# Reshaping a nanobody's interface with a phage connector protein

The target is a phage gp6-like head-tail connector protein from the Rhizobium/Agrobacterium group: MASVSLAEAKAHLRVDYPEDDAYVSTLINAAEGYISEIGVPTDKLASPPVKHAALLLVGHWFAFREAAAEKPPQAIAFGVDALVQPFREVSF

The starting binder is a nanobody (VHH): QVQLVESGGGLVQAGASLRLSCAASGSFASYRNPIMGWYRQAPGKQRELVAAIQIGSGDTNYADSVKGRFTISRDRAKNMVYLQMNSLKPEDTAVYYCNFMHVLGLPLYQSWGQGTQVTVSS

The two are predicted to dock like this:
């Protein structure tokens, strides 16, 4: 179950129409799936910085869908990493 | 690389049913929870998402225009995704594309099939 709501994502994207709801929900799932894969436990997905990282990914992918999708720039990569690093369960 | 092959399209009358299949092959080893789905494109229109399923969790998303009529499902053992299309309407006429979506590092990687035509006559 997604911690970022469709309404939150649509507000971030500044989208007020319903035609892309299924696609936006799919992107939310992709973003949170990635964040979990890199070590953020499920109970931390609702944390505000982690939700913002998911929104950065959704925002980038949504914009590039309309402009013939491109790889995210390194600035997005660094922003996501910085937001989620404190919540990752990697110990050394 | 993931390769996708669609099948099951055709010409049908309004109100009929069709079942689309998508076979995925290739290297999946690093893809823990990919999303697969169906998009469609009618002539002169943008490609739009019809239905998606997160392979690991089974979570689904549907376009409003197909809710209650279309059902996406998966067979993980066979690497297959299906779209059951019931109560077909002429406005469902389009080329239907299978899509494989996953995050590889940070990029959102997508792979597309070549498409299968669905034509619904009145």
């Amino acid at each position: 179950m997604a911690s970022v709501s469709l309404a939150e994502a649509k507000a971030h994207l500044r989208v007020d129409y319903p035609e892309d709801d299924a696609y936006v929900s799919t992107l939310i799932n992709a973003a949170e799936g990635y964040i979990s894969e890199i070590g953020v436990p499920t109970d931390k997905l609702a944390s505000p910085p982690v939700k913002h990282a998911a929104l950065l990914l959704v925002g980038h992918w949504f914009a590039f869908r309309e402009a013939a999708a491109e790889k995210p720039p390194q600035a997005i990569a660094f922003g996501v990493d910085a937001l989620v690093q404190p919540f990752r369960e990697v110990s050394f | 690389q993931v390769q996708l092959v669609e099948s099951g399209g055709g010409l049908v009358q309004a109100g009929a049913s069709l079942r689309l299949s998508c076979a995925a092959s290739g290297s999946f080893a690093s893809y823990r929870n990919p999303i697969m789905g169906w998009y469609r494109q009618a002539p002169g229109k943008q490609r739009e998402l019809v239905a998606a399923i997160q392979i690991g969790s089974g979570d689904t998303n549907y376009a409003d225009s197909v809710k209650g009529r279309f059902t996406i499902s998966r067979d993980r053992a066979k690497n297959m995704v299906y779209l059951q299309m019931n109560s077909l309407k002429p406005e469902d006429t389009a080329v239907y594309y299978c899509n494989f979506m996953h995050v590889l590092g940070l990029p959102l990687y997508q792979s597309w099939g070549q498409g299968t035509q669905v034509t619904v006559s009145s």

Residues are numbered sequentially along each chain, not by an antibody scheme. All structures and outcomes here are a model's predictions, plausible but untested by experiment.

The site is mostly helical. The binder's CDR1, CDR2 and framework lie against the target's A22, Y23, S25, T26, N29 and A30, while CDR3 meets the aromatic Y34 and W61, along with A77 and a target loop carrying K71 and P72. Each design mutates the running best binder, initially the starting sequence, and is compared with it.

## Around the target's W61 and N29

L108Q, in CDR3, is predicted to diminish binding. The leucine rests against the target's W61, and with glutamine the model cannot place the binder reliably. A polar amide is probably a poorer partner for the indole ring.

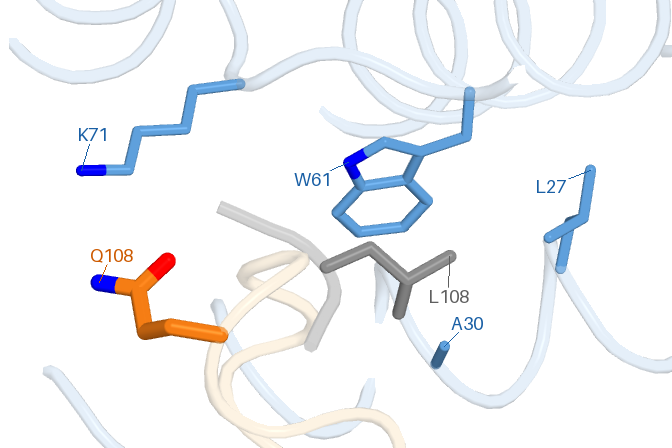
L108Q overlaid on the earlier pose, with the old side chain in gray, the new one in orange and target residues L27, A30, W61 and K71 in blue. In every panel, a dashed line is a polar contact in that particular model; the discussion ignores those that don't recur across predictions.

I35L, in CDR1, comes out behind in the prediction. Isoleucine sits against the target's T26, N29 and A30, while the leucine design has no dependable pose. The two are equal in size, so the position of the branch may matter.

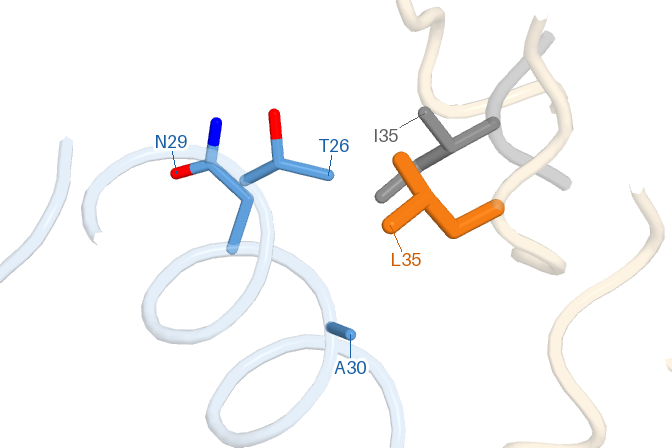
I35L beside target residues T26, N29 and A30.

For Q54H, in CDR2, the predicted effect is negative. Glutamine only grazes the target's N29, and histidine's placement is uncertain, so the contacts do not explain the loss.

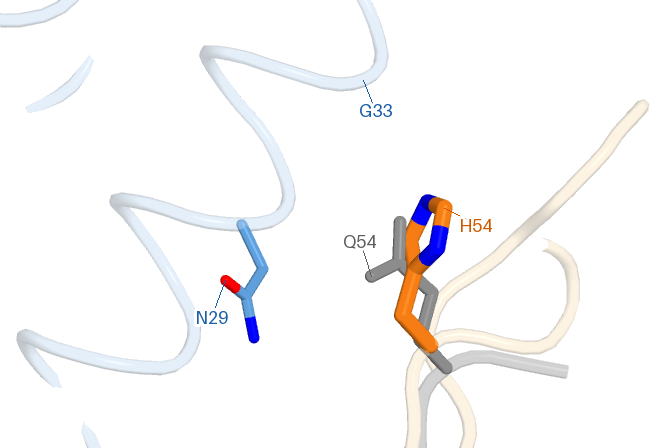
Q54H near the target's N29 and G33.

L108V is predicted to weaken binding. The model no longer settles on a complex. Valine is hydrophobic but shorter than leucine, which suggests that contact with the target's W61 depends on reach as well as nonpolar character.

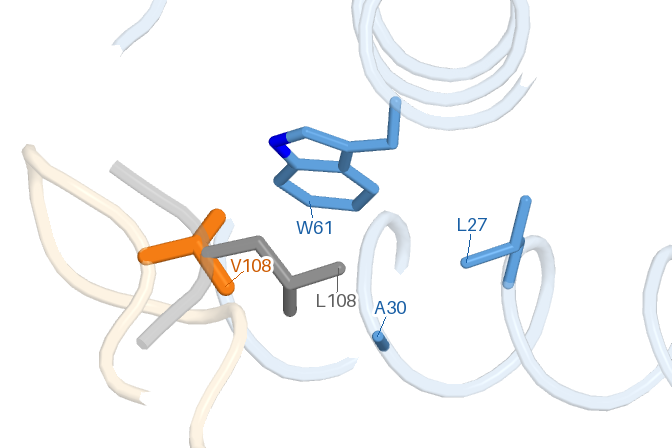
L108V overlaid on the earlier pose, with target residues L27, A30 and W61.

Q54R/N61D/P107A, spanning CDR2 and CDR3, falls behind in the prediction. Before the change, Q54 skims the target's N29, P107 leans on its K71 and P72, and N61 touches its A22 and S25 while hydrogen-bonding to T26. The new contacts are unclear. Aspartate cannot donate a side-chain hydrogen bond as asparagine can, but any of the mutations could be responsible.

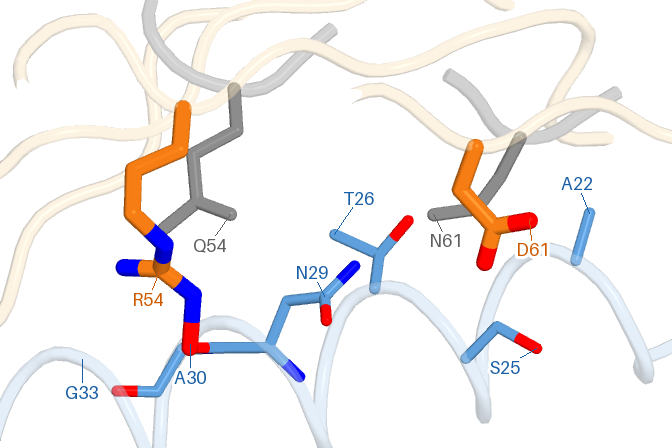
N61D and Q54R among target residues A22, S25, T26, N29, A30 and G33.

## CDR3 beside the target's Y34

The predicted effect of G105P is negative. Glycine's backbone hydrogen-bonds to the target's Y34, and with proline no convincing arrangement emerges. Proline restricts the backbone and removes its NH, either of which could disturb this loop.

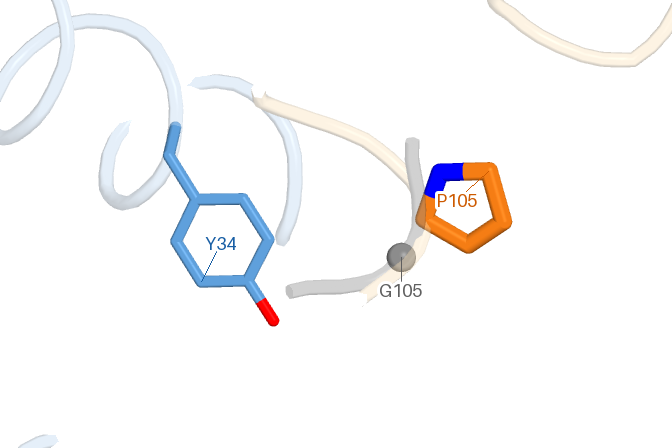
G105P next to the target's Y34.

V103M is expected to diminish binding. Valine nestles against the target's Y34 and W61, whereas the methionine design cannot be positioned with confidence. A longer side chain may crowd these rings.

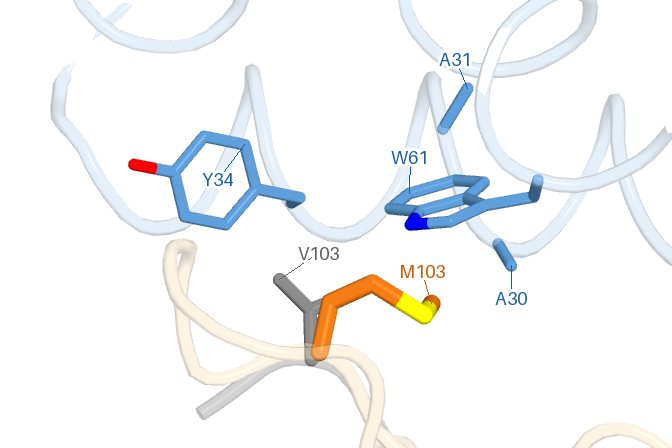
V103M with target residues A30, A31, Y34 and W61.

I35R/G105A/L108N trails the running best in the prediction. The original residues supply packing on the target's helix, the bond to its Y34 and contact with its W61, and none can be confirmed afterward. Making hydrophobic contact residues charged or polar is a plausible cost, though the effects cannot be separated.

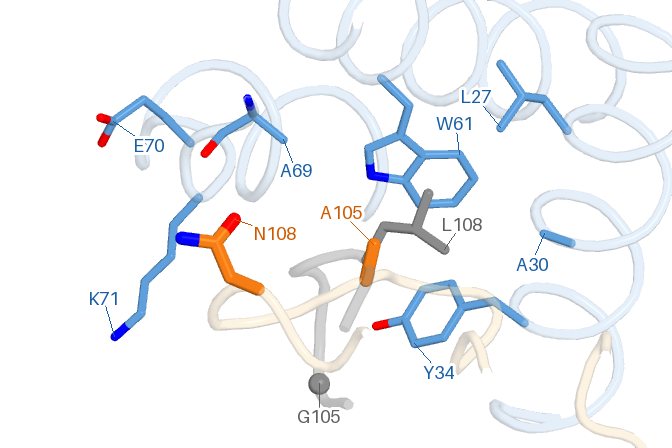
L108N and G105A overlaid on the earlier pose, near target residues including Y34, W61 and A69.

## The helical face and the neighboring hydrophobic patch

A52L, in CDR2, is predicted to reduce binding. Alanine's methyl group meets the target's T26, and leucine leaves the pose in doubt. There may be room here for only a small side chain.

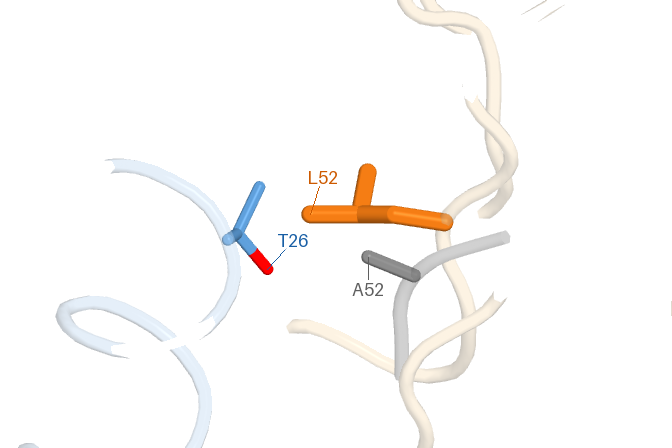
A52L beside the target's T26.

With A52P/G105Y/L106R, the predicted effect is negative. Besides altering the residues facing the target's T26 and Y34, this design puts a charge where L106 lies on its Y34 and A77. No trustworthy pose results. Arginine may suit that nonpolar surface poorly, but proline and the bulky tyrosine are also suspects.

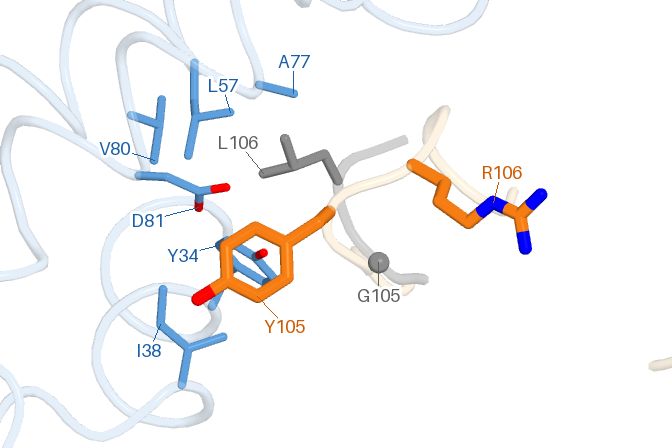
L106R and G105Y overlaid on the earlier pose, with target residues Y34, I38, L57, A77, V80 and D81.

G105F/L106I/L108A, all in CDR3, comes out behind in the prediction. The old residues engage the target's Y34, A77 and W61, and where the new ones sit is unresolved. All the replacements are nonpolar, so hydrophobicity alone seems insufficient without a matching shape.

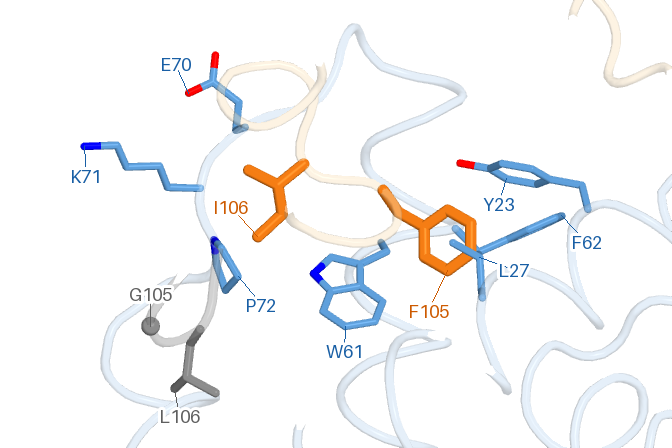
L106I and G105F overlaid on the earlier pose, near target residues including W61, F62, K71 and P72.

I35M is predicted to diminish binding. Isoleucine's fit against the target's T26, N29 and A30 gives way to an uncertain complex. Flexible methionine may fill this spot less neatly than a compact, branched residue.

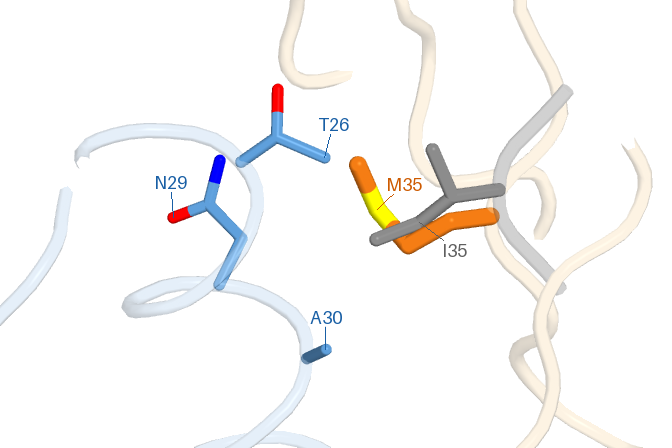
I35M facing target residues T26, N29 and A30.

For I35N, the computed effect is negative. The same helix contacts can no longer be established. Together with the leucine and methionine results, this suggests a preference for isoleucine's nonpolar, beta-branched shape.

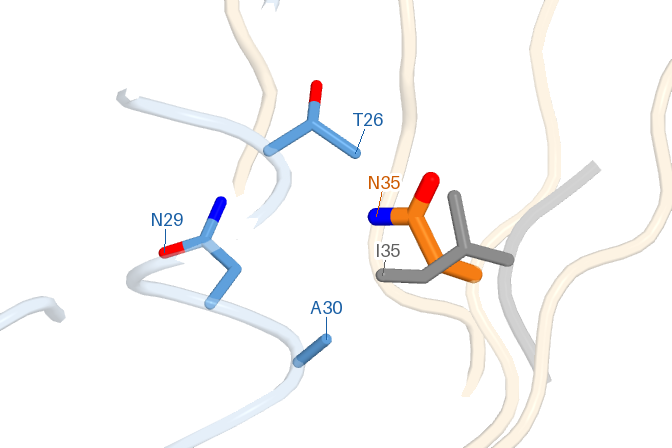
I35N with the target's T26, N29 and A30.

N61G, in CDR2, loses ground in the prediction. Glycine has no side chain to touch the target's A22 and S25 or to bond with its T26, and the binder finds no clear placement. The asparagine probably helps anchor this edge of the interface.

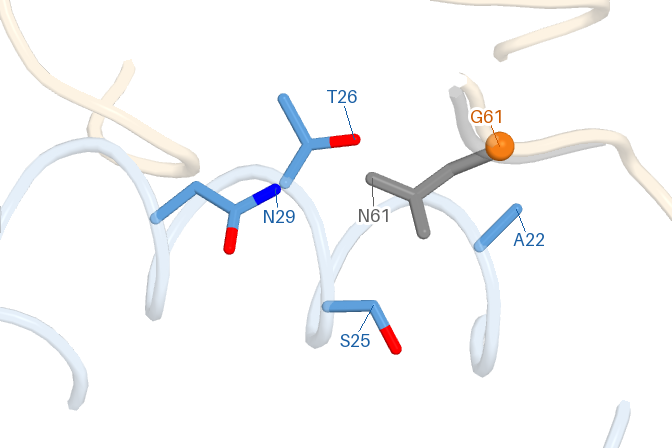
N61G overlaid on the earlier pose, with target residues A22, S25, T26 and N29.

## CDR3 and the target's loop from A69 to P72

L106M is predicted to boost binding and becomes the running best. Methionine keeps leucine's contacts with the target's Y34 and A77 and also reaches its L57, P72 and V80. A backbone hydrogen bond links it to the target's W61, and the binder's P107 picks up contact with the target's A69. The unbranched, flexible chain seems to extend farther across this hydrophobic patch.

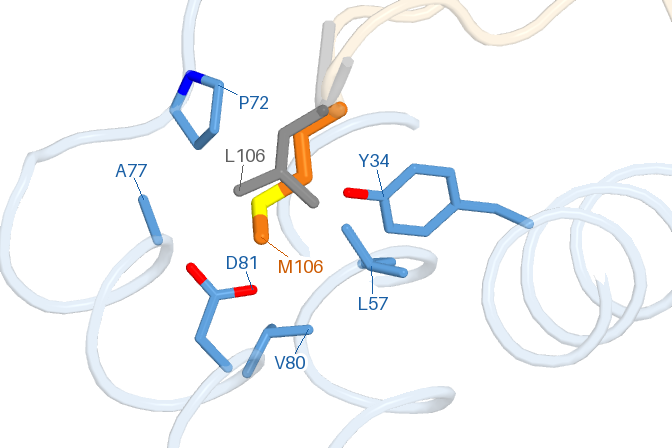
L106M among target residues Y34, L57, P72, A77, V80 and D81.

R32H/N33G/L108I comes out far behind in the prediction. In the running best, CDR1's R32 lies against the target's E37 and N33 brushes it, while L108 contacts the target's W61 and shares a backbone-to-backbone hydrogen bond with its A69. The mutant yields no reliable structure. Losing a positive charge near E37, loosening CDR1 or changing the branching at 108 could each contribute.

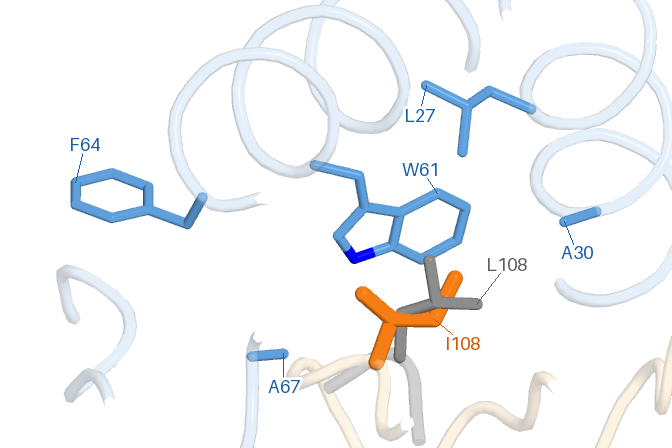
L108I with target residues L27, A30, W61, F64 and A67.

P107T has a strongly positive predicted effect and joins L106M in the running best. Proline touches the target's A69 and P72, whereas threonine keeps only A69, and the bond from the binder's G105 to the target's Y34 disappears. These contacts do not explain the gain. Removing proline's constraint may let CDR3 adopt a more favorable shape.

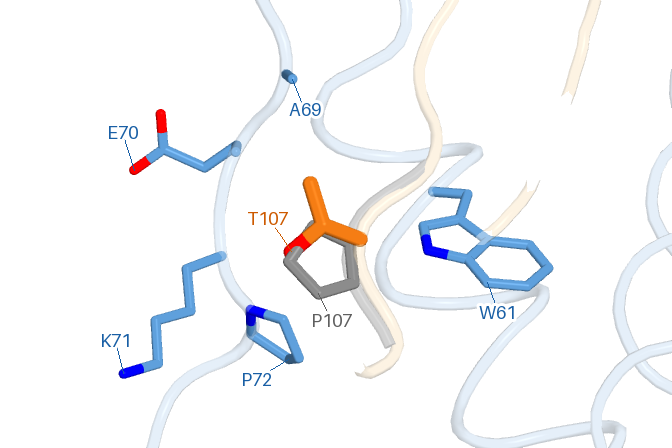
P107T beside target residues W61, A69, E70, K71 and P72.

## Around the target's N29 and the interface rim

Q54V/I55V/G105E comes out ahead in the prediction, and all three mutations are carried forward. V54 settles against the target's N29, which glutamine only brushed. Its CDR2 neighbor at 55 makes no steady contact before or after, and E105, like glycine, just grazes the target's Y34. Elsewhere, the binder's N61 gains contact with the target's A22 and a hydrogen bond to its N29, and V103 reaches its A30. A compact valine at 54 might let the helix sit closer, but no design isolates that mutation.

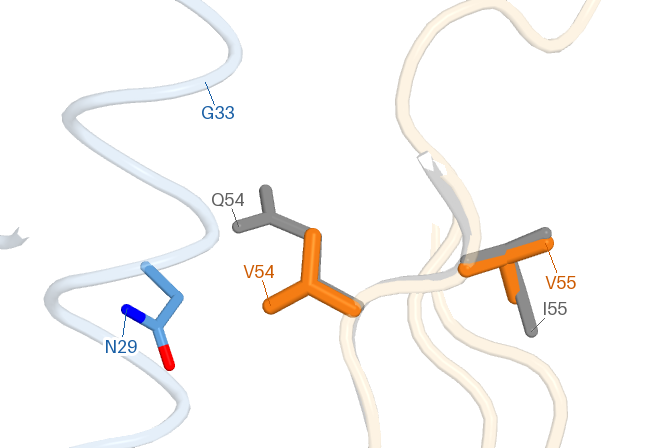
Q54V and I55V with the target's N29 and G33.

F28I, in CDR1, leaves predicted binding about the same and is not kept. Neither side chain makes steady contact with the target, which probably accounts for the neutral result.

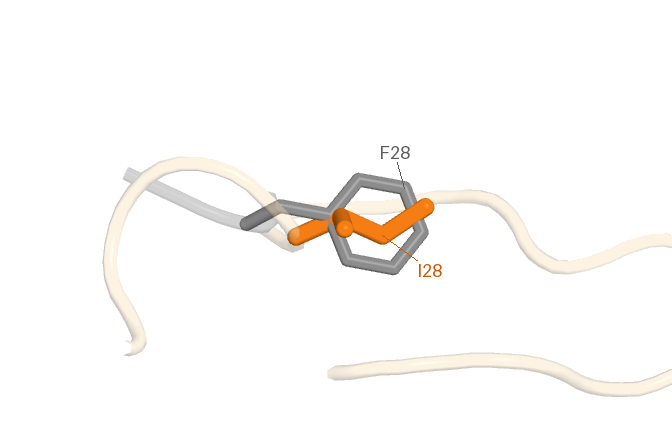
F28I, with no target residue close enough to be drawn.

## What the target asks of a binder

The best design overall carries Q54V/I55V/G105E/L106M/P107T and comes out far ahead of the start, with a confidently predicted interface.

Its sequence is: QVQLVESGGGLVQAGASLRLSCAASGSFASYRNPIMGWYRQAPGKQRELVAAIVVGSGDTNYADSVKGRFTISRDRAKNMVYLQMNSLKPEDTAVYYCNFMHVLEMTLYQSWGQGTQVTVSS

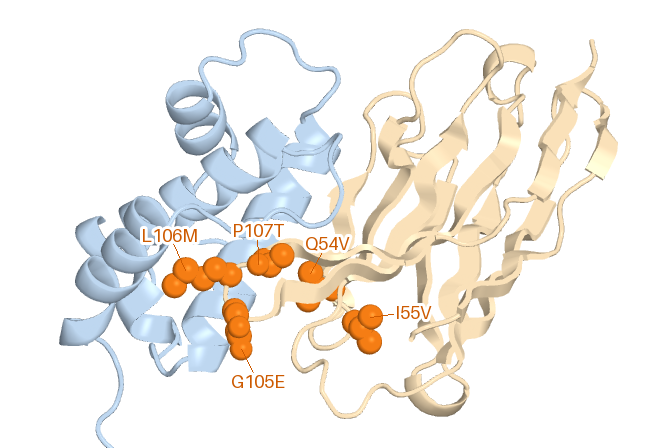
The whole final complex, with the target in pale blue, the binder in pale orange and the side chains that differ from the start as orange spheres.

In CDR3, the predictions favor hydrophobic side chains of particular shapes: methionine at 106 for the target's Y34, L57, P72, A77 and V80, compact valine at 103 against its aromatic rings, and leucine at 108 on its W61. Threonine is strongly preferred to proline at 107, beside the target's A69. Glycine at 105 and its hydrogen bond appear dispensable, at least alongside the other retained mutations.

Along the target's helix from A22 to A30, the predictions favor a binder with isoleucine at 35, small alanine at 52 and asparagine at 61, which hydrogen-bonds to the target's T26 and N29. Valine at 54 fits this surface too, though it is tested only in combination.

The changes to avoid, by these predictions, are polar or shorter residues at binder position 108, longer ones at 52 and 103, proline at 105, histidine at 54 and removal of the side chain at 61. At 35, even a swap as conservative as leucine is disfavored.